The target is an ABC transporter from Alcanivorax hongdengensis, possibly just one domain of it.

Target sequence: MDEAERCHRLAILQRGRLMTEGSPEQLKHELPAVPLLVQTPTPRKAQQVIRDLDGVFSSVQIGASLRVLVTEADRQQTIDQALRRAGINASVAPTDANLEDVFVAATHHQQAREGQPS

Starting antibody Fv, numbered sequentially along each chain: VH: QVQLVESGGVVVQPGGSLRLSCAASGFAFFLPPLHWVRQAPGKGLEWVSLIVDIPNIIHYSDSVKGRFTISRDNSKNSLYLQMNSLRTEDTALYYCAKVTHDRGGDYYFDAWGQGTLVTVSS VL: QSVLTQPPSASGTPGQRVTISCSGSSANIGSYGVNWYQHLPGTAPKLLIYSNNNRASGVPDRFSGSKSGTSASLAISGLQSEDEADYYCAAGLGNYRTVFGGGTKLTVL

Co-folded model of the target and the binder:
Amino acid sequence: MDEAERCHRLAILQRGRLMTEGSPEQLKHELPAVPLLVQTPTPRKAQQVIRDLDGVFSSVQIGASLRVLVTEADRQQTIDQALRRAGINASVAPTDANLEDVFVAATHHQQAREGQPS
Amino acid sequence: QVQLVESGGVVVQPGGSLRLSCAASGFAFFLPPLHWVRQAPGKGLEWVSLIVDIPNIIHYSDSVKGRFTISRDNSKNSLYLQMNSLRTEDTALYYCAKVTHDRGGDYYFDAWGQGTLVTVSS
Amino acid sequence: QSVLTQPPSASGTPGQRVTISCSGSSANIGSYGVNWYQHLPGTAPKLLIYSNNNRASGVPDRFSGSKSGTSASLAISGLQSEDEADYYCAAGLGNYRTVFGGGTKLTVL
């Protein structure tokens, strides 16, 4: 079983485990992150600027948007300022958490543990 | 049904060490932030420490920093507080508490344990 | 200033309205929602109010919360004998850190 196949199996098992541990609404409220939506014509450049900012935990590109998980709501200002400083045309706004945010967070956590903890 | 049950509180001498446990059930243990909060006799609630697994965040109050270590074991759904170099002012009822978020990202404790009593005296 | 200020005590007679104040700073109440906990000694603390003015599940509607600037208030209308307890305000301080008020002992006369 190669590494990609093992990671896929672990993600499926983690999603199944999570669904037995709480309702979708409970899981979304237990997520220790604030989701932000970044809309920009240059999402790859924006992601590179955002990924190393303090309090940014995850970013996922969806078309011309980034779905960014941050530790606190005040990171919206930090992200907005960093993008402006880099000359990137973007809007940054809060959005509601969804169940995919929970699964993304759980999958990244599982991969970090399997790949040698820091 | 969310449940948090603390254990391990005993009488211990100053300078001693003690590990507290908090057994959790009824939620995805690794997902929410988890805290220790204490109450000394005749005093108010005092925040002690927190741990967040995703992302990895640990903080301590200044009163315990360098002496206490928060940790967890996801395989046992258990939160721990290792307390070293104990002082008489660490005498308190120790609670574990679970965080939840509203839609705006504000956070608060929605579940608490009953507490475990630590007494530091000679 | 991370410590929230509450009056150490409050009192009222059954049926009265009582308010408990909570004063903080821009770093806590000014930036984060205010929560209120009821605590009967010998029991676990109980969430009453979250995010300034939302009642937790099962909390009677005679409990209400409000926030203005760096101050917050818990109001109890139609005071009842079972409301005798300690009441704590709390707010965030960033990175999930929390600060508490010193607590208010409510006596029902």

Every structure and outcome here comes from computational prediction, and none has been checked by experiment.

The first trial combines heavy-chain A28S and P32L with light-chain Y96S, and ranks far lower than the starting design, the initial incumbent. The mutant cannot be placed on the target with confidence, so we only have the old contacts to go on. In CDR-H1, Ala28 rests against target Glu21 and Pro32 against target Glu30. In CDR-L3, Tyr96 lies on target Pro32 and hydrogen bonds to the backbone of target Pro32 and Thr71. Serine is too short to do the tyrosine's job, and removing a proline may loosen CDR-H1, but the effects cannot be separated.

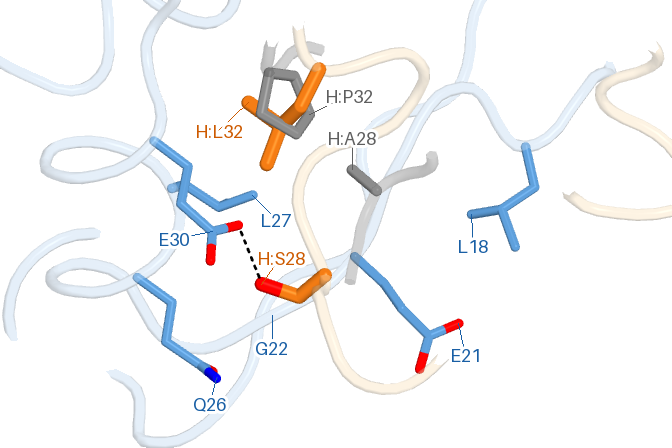
Heavy-chain A28S and P32L near target Glu21, Gln26, Leu27 and Glu30, with old side chains in gray, new ones in orange and target residues in blue. The close-ups each come from a single predicted structure, whose polar contacts are dashed; the text follows the consensus of the predictions, so the two can differ.

Heavy-chain F30Y and P55E, together with light-chain Y96L, are predicted to be strongly deleterious. Again there is no reliable pose. Heavy-chain Phe30 normally sits against target Leu18 and Ala106, and Pro55 of CDR-H2 against target Phe57 and Thr71. Both patches are largely nonpolar, so a new hydroxyl or carboxylate could be costly to bury. Meanwhile, leucine at light-chain 96 has no side-chain group that can hydrogen bond. Any of these could contribute.

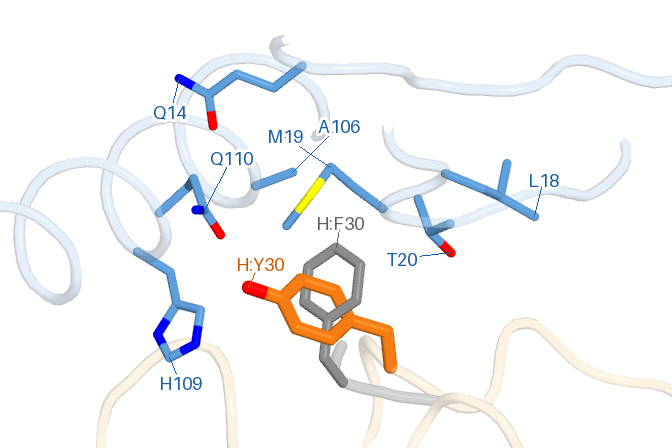
Heavy-chain F30Y beside target Leu18, Met19, Ala106 and His109.

Next comes heavy-chain T100L alone, in CDR-H3, and it ranks far higher. The threonine hydrogen bonds to the backbone of target His29, whereas the leucine packs against the helical residues His29 and Glu30. Neighboring heavy-chain His101 also gives up hydrogen bonds to the backbone of target His29 and Leu31. My reading is that covering this part of the helix is worth more than those polar contacts, which have to compete with water. Histidine's ring and glutamate's methylenes both offer surface for a leucine to lean on. This design becomes the incumbent.

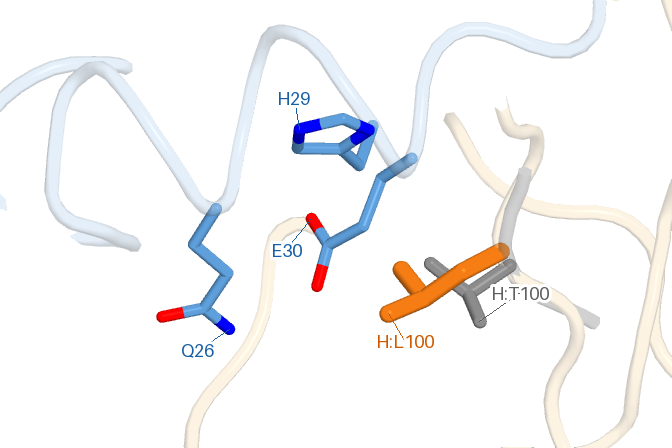
Heavy-chain T100L with target Gln26, His29 and Glu30.

With heavy-chain P32A, L100M and R103Y, the design drops far below the incumbent. No dependable complex emerges. The mutations disturb the packing of heavy-chain Pro32 on target Glu30 and of Leu100 on target His29 and Glu30, and they remove the salt bridge from heavy-chain Arg103 to target Asp96. Alanine and methionine are both more flexible than the residues they replace, which might weaken the fit around Glu30, though this trial cannot single out a cause.

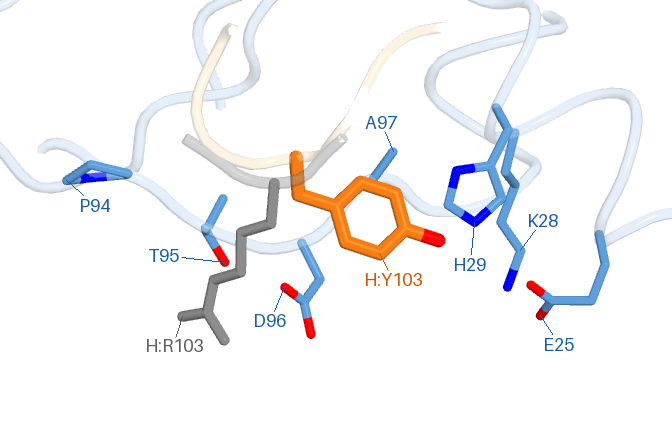
Heavy-chain R103Y near target Lys28, His29, Thr95, Asp96 and Ala97.

Heavy-chain F27L, a single mutation in CDR-H1, ranks far lower. Phe27 only grazes target Glu21, Gln26 and Glu30, yet the leucine variant has no trustworthy pose, so direct contacts do not explain the result. An aromatic residue here often packs into the antibody itself and supports CDR-H1. I suspect the ring holds its neighbors in position for the target.

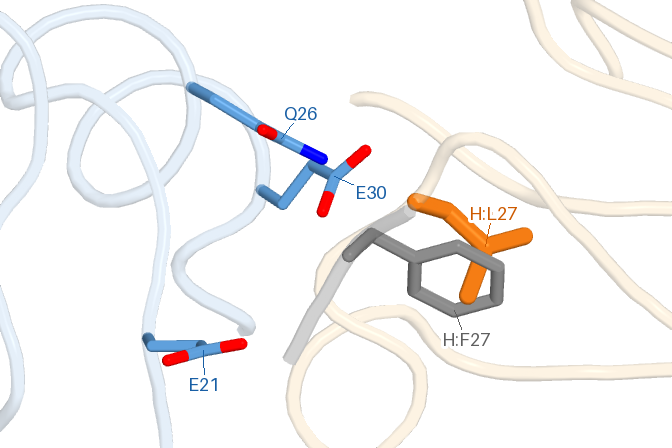
Heavy-chain F27L next to target Glu21, Gln26 and Glu30.

The prediction for heavy-chain F27I, F30L and L100F together is strongly deleterious. The binding mode is again uncertain. In the incumbent, heavy-chain Phe30 reaches target His109 as well as Leu18 and Ala106, a spread that leucine may struggle to cover, and phenylalanine could be too bulky for the place Leu100 occupies. Losing the ring at heavy-chain 27 might be enough by itself, given the previous trial, so we learn little about the other two mutations.

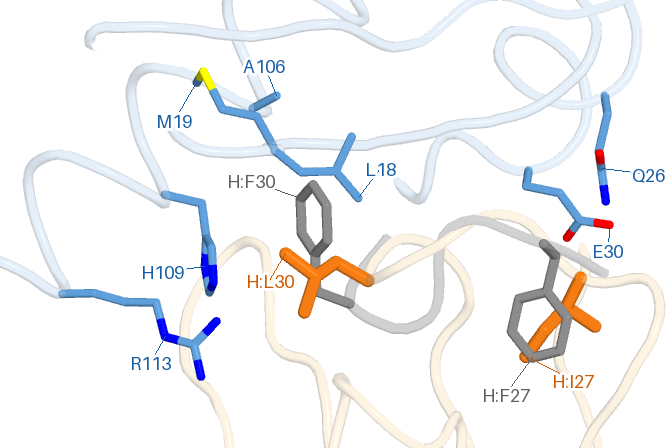
Heavy-chain F30L and F27I among target Leu18, Gln26, Glu30, Ala106 and His109.

Heavy-chain R103S is predicted to be beneficial. The CDR-H3 arginine packs against target Asp96 and forms a salt bridge with it, while the serine only brushes target Val34, Pro35, Thr95 and Asp96. The contacts alone do not account for the gain. One possibility is that an exposed salt bridge repays little of the cost of immobilizing a long side chain, and that a small residue lets the loop settle more easily. Ser103 joins Leu100 in the incumbent.

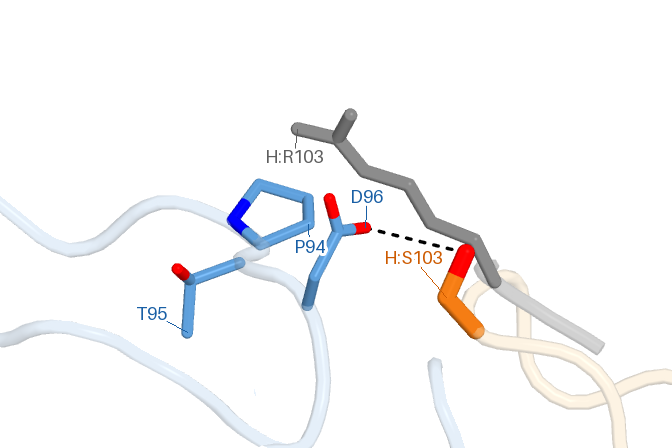
Heavy-chain R103S facing target Pro94, Thr95 and Asp96.

Heavy-chain P33V comes out neutral. The CDR-H1 proline packs against target Pro32, and valine keeps only a glancing contact there. Heavy-chain Leu31 picks up packing on that same target proline, which may compensate. The ring at heavy-chain 33 appears dispensable, but replacing it brings no advantage and the incumbent stays.

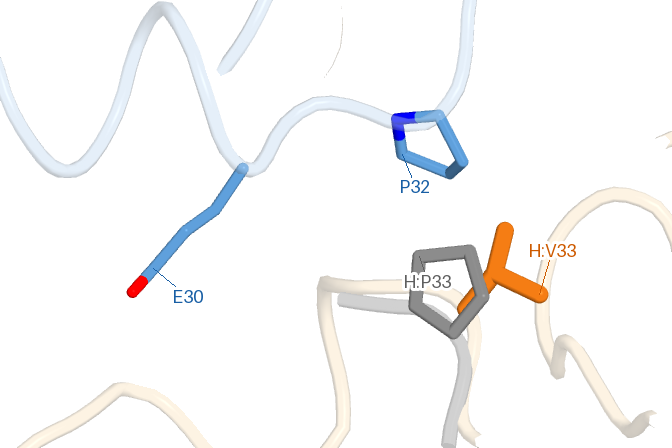
Heavy-chain P33V with target Glu30 and Pro32.

The trial pairing heavy-chain P55M and V99T with light-chain L93G ranks higher. Heavy-chain Met55 keeps the proline's contacts with target Phe57 and Thr71 and extends to target Ala33. Beside it, heavy-chain Ile54 moves off target Phe57 and Ala105 and onto target Pro32. Neither heavy-chain 99 nor light-chain 93 touches the target consistently, before or after. A flexible, nonpolar methionine suits this patch and is the tempting explanation, but the other mutations could act by reshaping the CDR3 loops. All three are carried into the new incumbent.

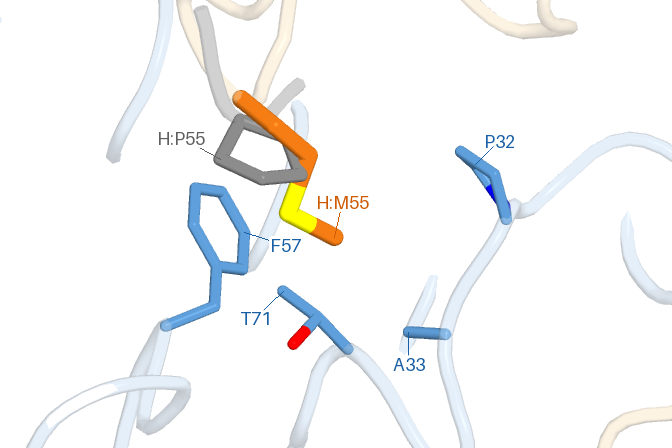
Heavy-chain P55M against target Pro32, Ala33, Phe57 and Thr71.

For heavy-chain D53Y, the ranking is essentially unchanged. Asp53 in CDR-H2 both hydrogen bonds to and packs against target His109. Tyrosine retains the packing without the hydrogen bond, and heavy-chain Phe30 loses its own contact with His109. The larger ring may make up for what is lost, suggesting that this histidine accepts either a polar or an aromatic partner. Asp53 is kept.

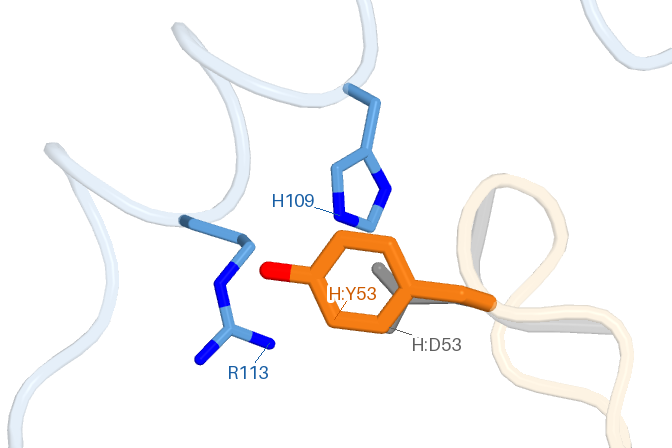
Heavy-chain D53Y near target His109 and Arg113.

Heavy-chain P33T is predicted to be neutral. Like valine, threonine makes only light contact with target Pro32, where the original proline packs against it. These two replacements have similar shapes and different polarity, so the position seems to tolerate a small branched side chain of either kind. The incumbent is unchanged.

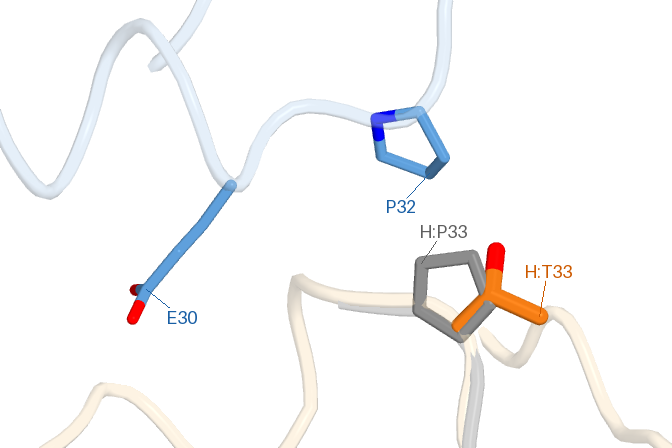
Heavy-chain P33T with target Glu30 and Pro32.

Heavy-chain L31R sends the design far down the ranking. The CDR-H1 leucine nestles among target Leu27, Glu30 and Leu31, where a helix runs into a loop, and with arginine the complex is no longer predicted with any confidence. Although Glu30 might look like a salt-bridge partner, the flanking leucines make this a greasy site. A long, charged side chain probably cannot fit there and stay solvated. As a single mutation, this is good evidence that heavy-chain Leu31 is an anchor.

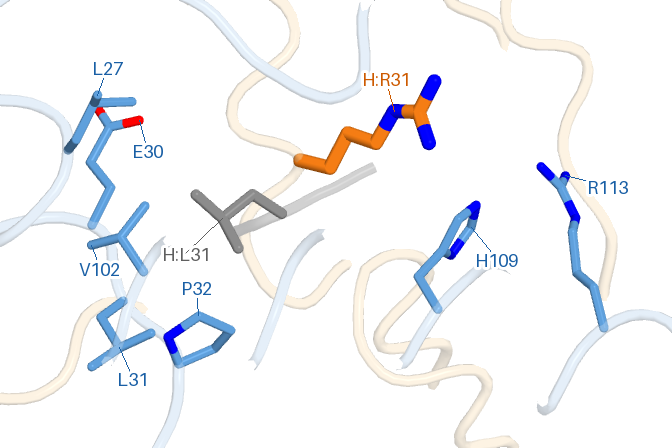
Heavy-chain L31R among target Leu27, Glu30, Leu31, Pro32 and Val102.

Together, heavy-chain G26Y, P33Y and I54S are predicted to be strongly deleterious. They leave no credible pose to inspect. In the incumbent, the backbone of heavy-chain Gly26 hydrogen bonds to target Gln26, heavy-chain Pro33 meets target Pro32, and Ile54 packs against target Pro32 and His109. Tyrosine could distort the backbone at the glycine or crowd a position where only small replacements have been tolerated, and serine would strip away most of the isoleucine's nonpolar surface. Which matters most remains open.

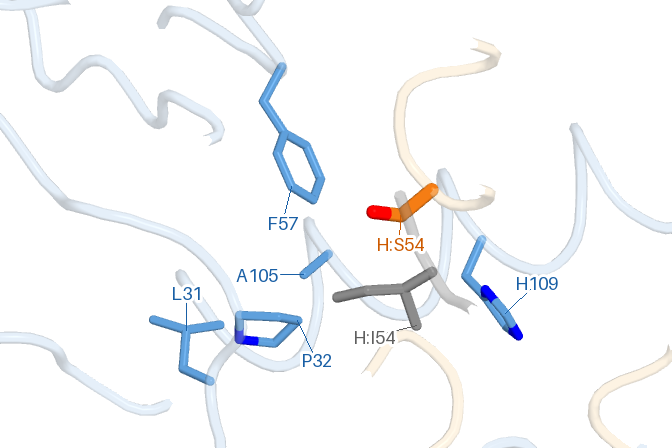
Heavy-chain I54S near target Pro32, Phe57, Ala105 and His109.

Heavy-chain S103T ranks level with the incumbent. In the current complex, Ser103 packs against target Pro35 and hydrogen bonds to the backbone of target Ala97. Threonine instead hydrogen bonds to target Asp96. This looks like an even exchange, with a small hydroxyl side chain finding a partner on the same target loop either way. Serine stays.

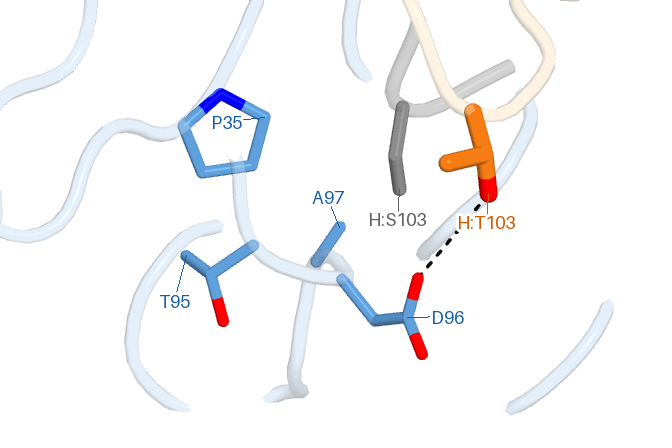
Heavy-chain S103T beside target Pro35, Thr95, Asp96 and Ala97.

The combination of heavy-chain A28V and I54L with light-chain N95S is neutral in the prediction. Heavy-chain Val28 adds target Leu18 and Leu27 to the alanine's contact with Glu21. Heavy-chain Leu54 keeps target Pro32 and His109 and also reaches Phe57 and Ala105. Light-chain Ser95 preserves the hydrogen bond to target Glu72, as one would expect for a bond made by the antibody's backbone. The broader packing does not lift the ranking, though gains and losses could be canceling, and none of these mutations is retained.

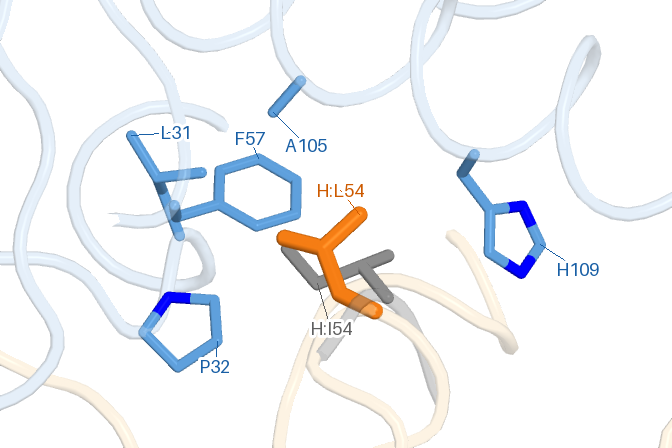
Heavy-chain I54L among target Leu31, Pro32, Phe57, Ala105 and His109.

Light-chain Y96E ranks lower. The tyrosine packs against target Pro32 and Thr71 and hydrogen bonds to the backbone of Pro32, whereas glutamate only skims Pro32, Thr71 and Glu72. Heavy-chain His101 gains a backbone hydrogen bond to target His29, but heavy-chain Ser103 loses its bond to target Ala97. Glutamate lacks a flat face to lay on the proline and brings negative charge near Glu72, both plausible reasons for the decline. The earlier serine and leucine variants fit a preference for tyrosine here, although other mutations accompanied them.

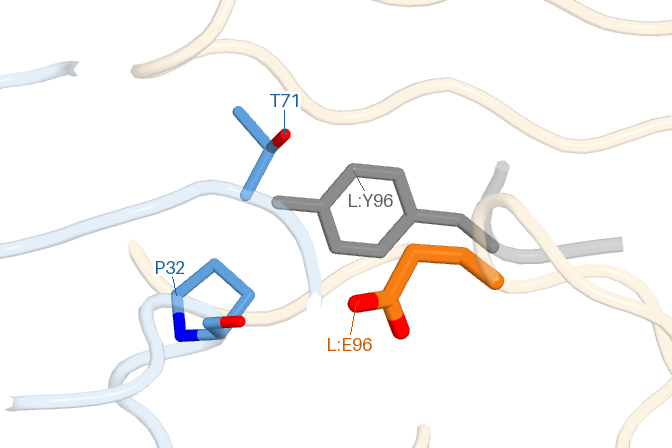
Light-chain Y96E with target Pro32 and Thr71.

The best design overall carries heavy-chain P55M, V99T, T100L and R103S with light-chain L93G. It ranks far higher than the starting design, and its interface is predicted with confidence.

Final sequence: VH: QVQLVESGGVVVQPGGSLRLSCAASGFAFFLPPLHWVRQAPGKGLEWVSLIVDIMNIIHYSDSVKGRFTISRDNSKNSLYLQMNSLRTEDTALYYCAKTLHDSGGDYYFDAWGQGTLVTVSS VL: QSVLTQPPSASGTPGQRVTISCSGSSANIGSYGVNWYQHLPGTAPKLLIYSNNNRASGVPDRFSGSKSGTSASLAISGLQSEDEADYYCAAGGGNYRTVFGGGTKLTVL

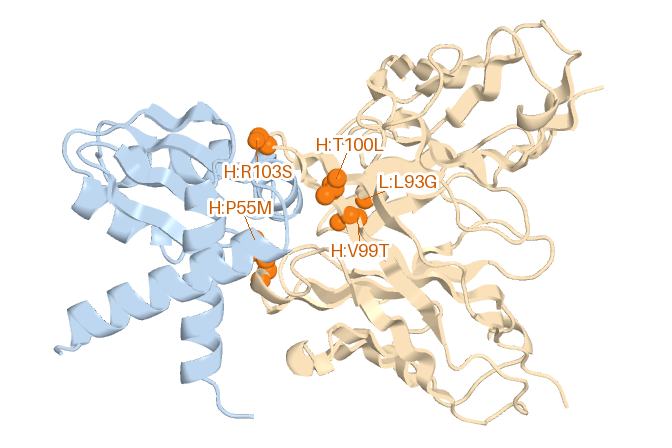
The final complex, with the target in pale blue, the antibody in pale orange and side chains that differ from the start as orange spheres.

The predictions favor a binder that covers target Leu27 through Ala33 with well-fitted, mostly nonpolar side chains. The clearest cases are leucine at heavy-chain 31, against target Leu27, Glu30 and Leu31, and leucine at heavy-chain 100, over target His29 and Glu30. Tyrosine at light-chain 96 supplies both a ring and a hydrogen bond for target Pro32. Phenylalanine is favored at heavy-chain 27, probably as support for the loop. Heavy-chain Phe30 and Pro32 are prudent to keep, though neither was changed alone, as are the untested polar links from heavy-chain Lys98 to target Glu30 and from light-chain Tyr32 to target Glu72.

Around that core, nonpolar residues at heavy-chain 54 and 55 appear to suit the surface formed by target Pro32, Phe57, Thr71 and His109, with methionine at 55 supported only as part of a combination. Heavy-chain 103 favors a small hydroxyl residue over arginine, heavy-chain 33 accepts proline, valine or threonine, and heavy-chain 53 accepts aspartate or tyrosine. The predictions argue against putting charge in place of heavy-chain Leu31 or light-chain Tyr96, against trimming a ring just because it hardly meets the target, and against assuming that a salt bridge or extra contacts will improve a design.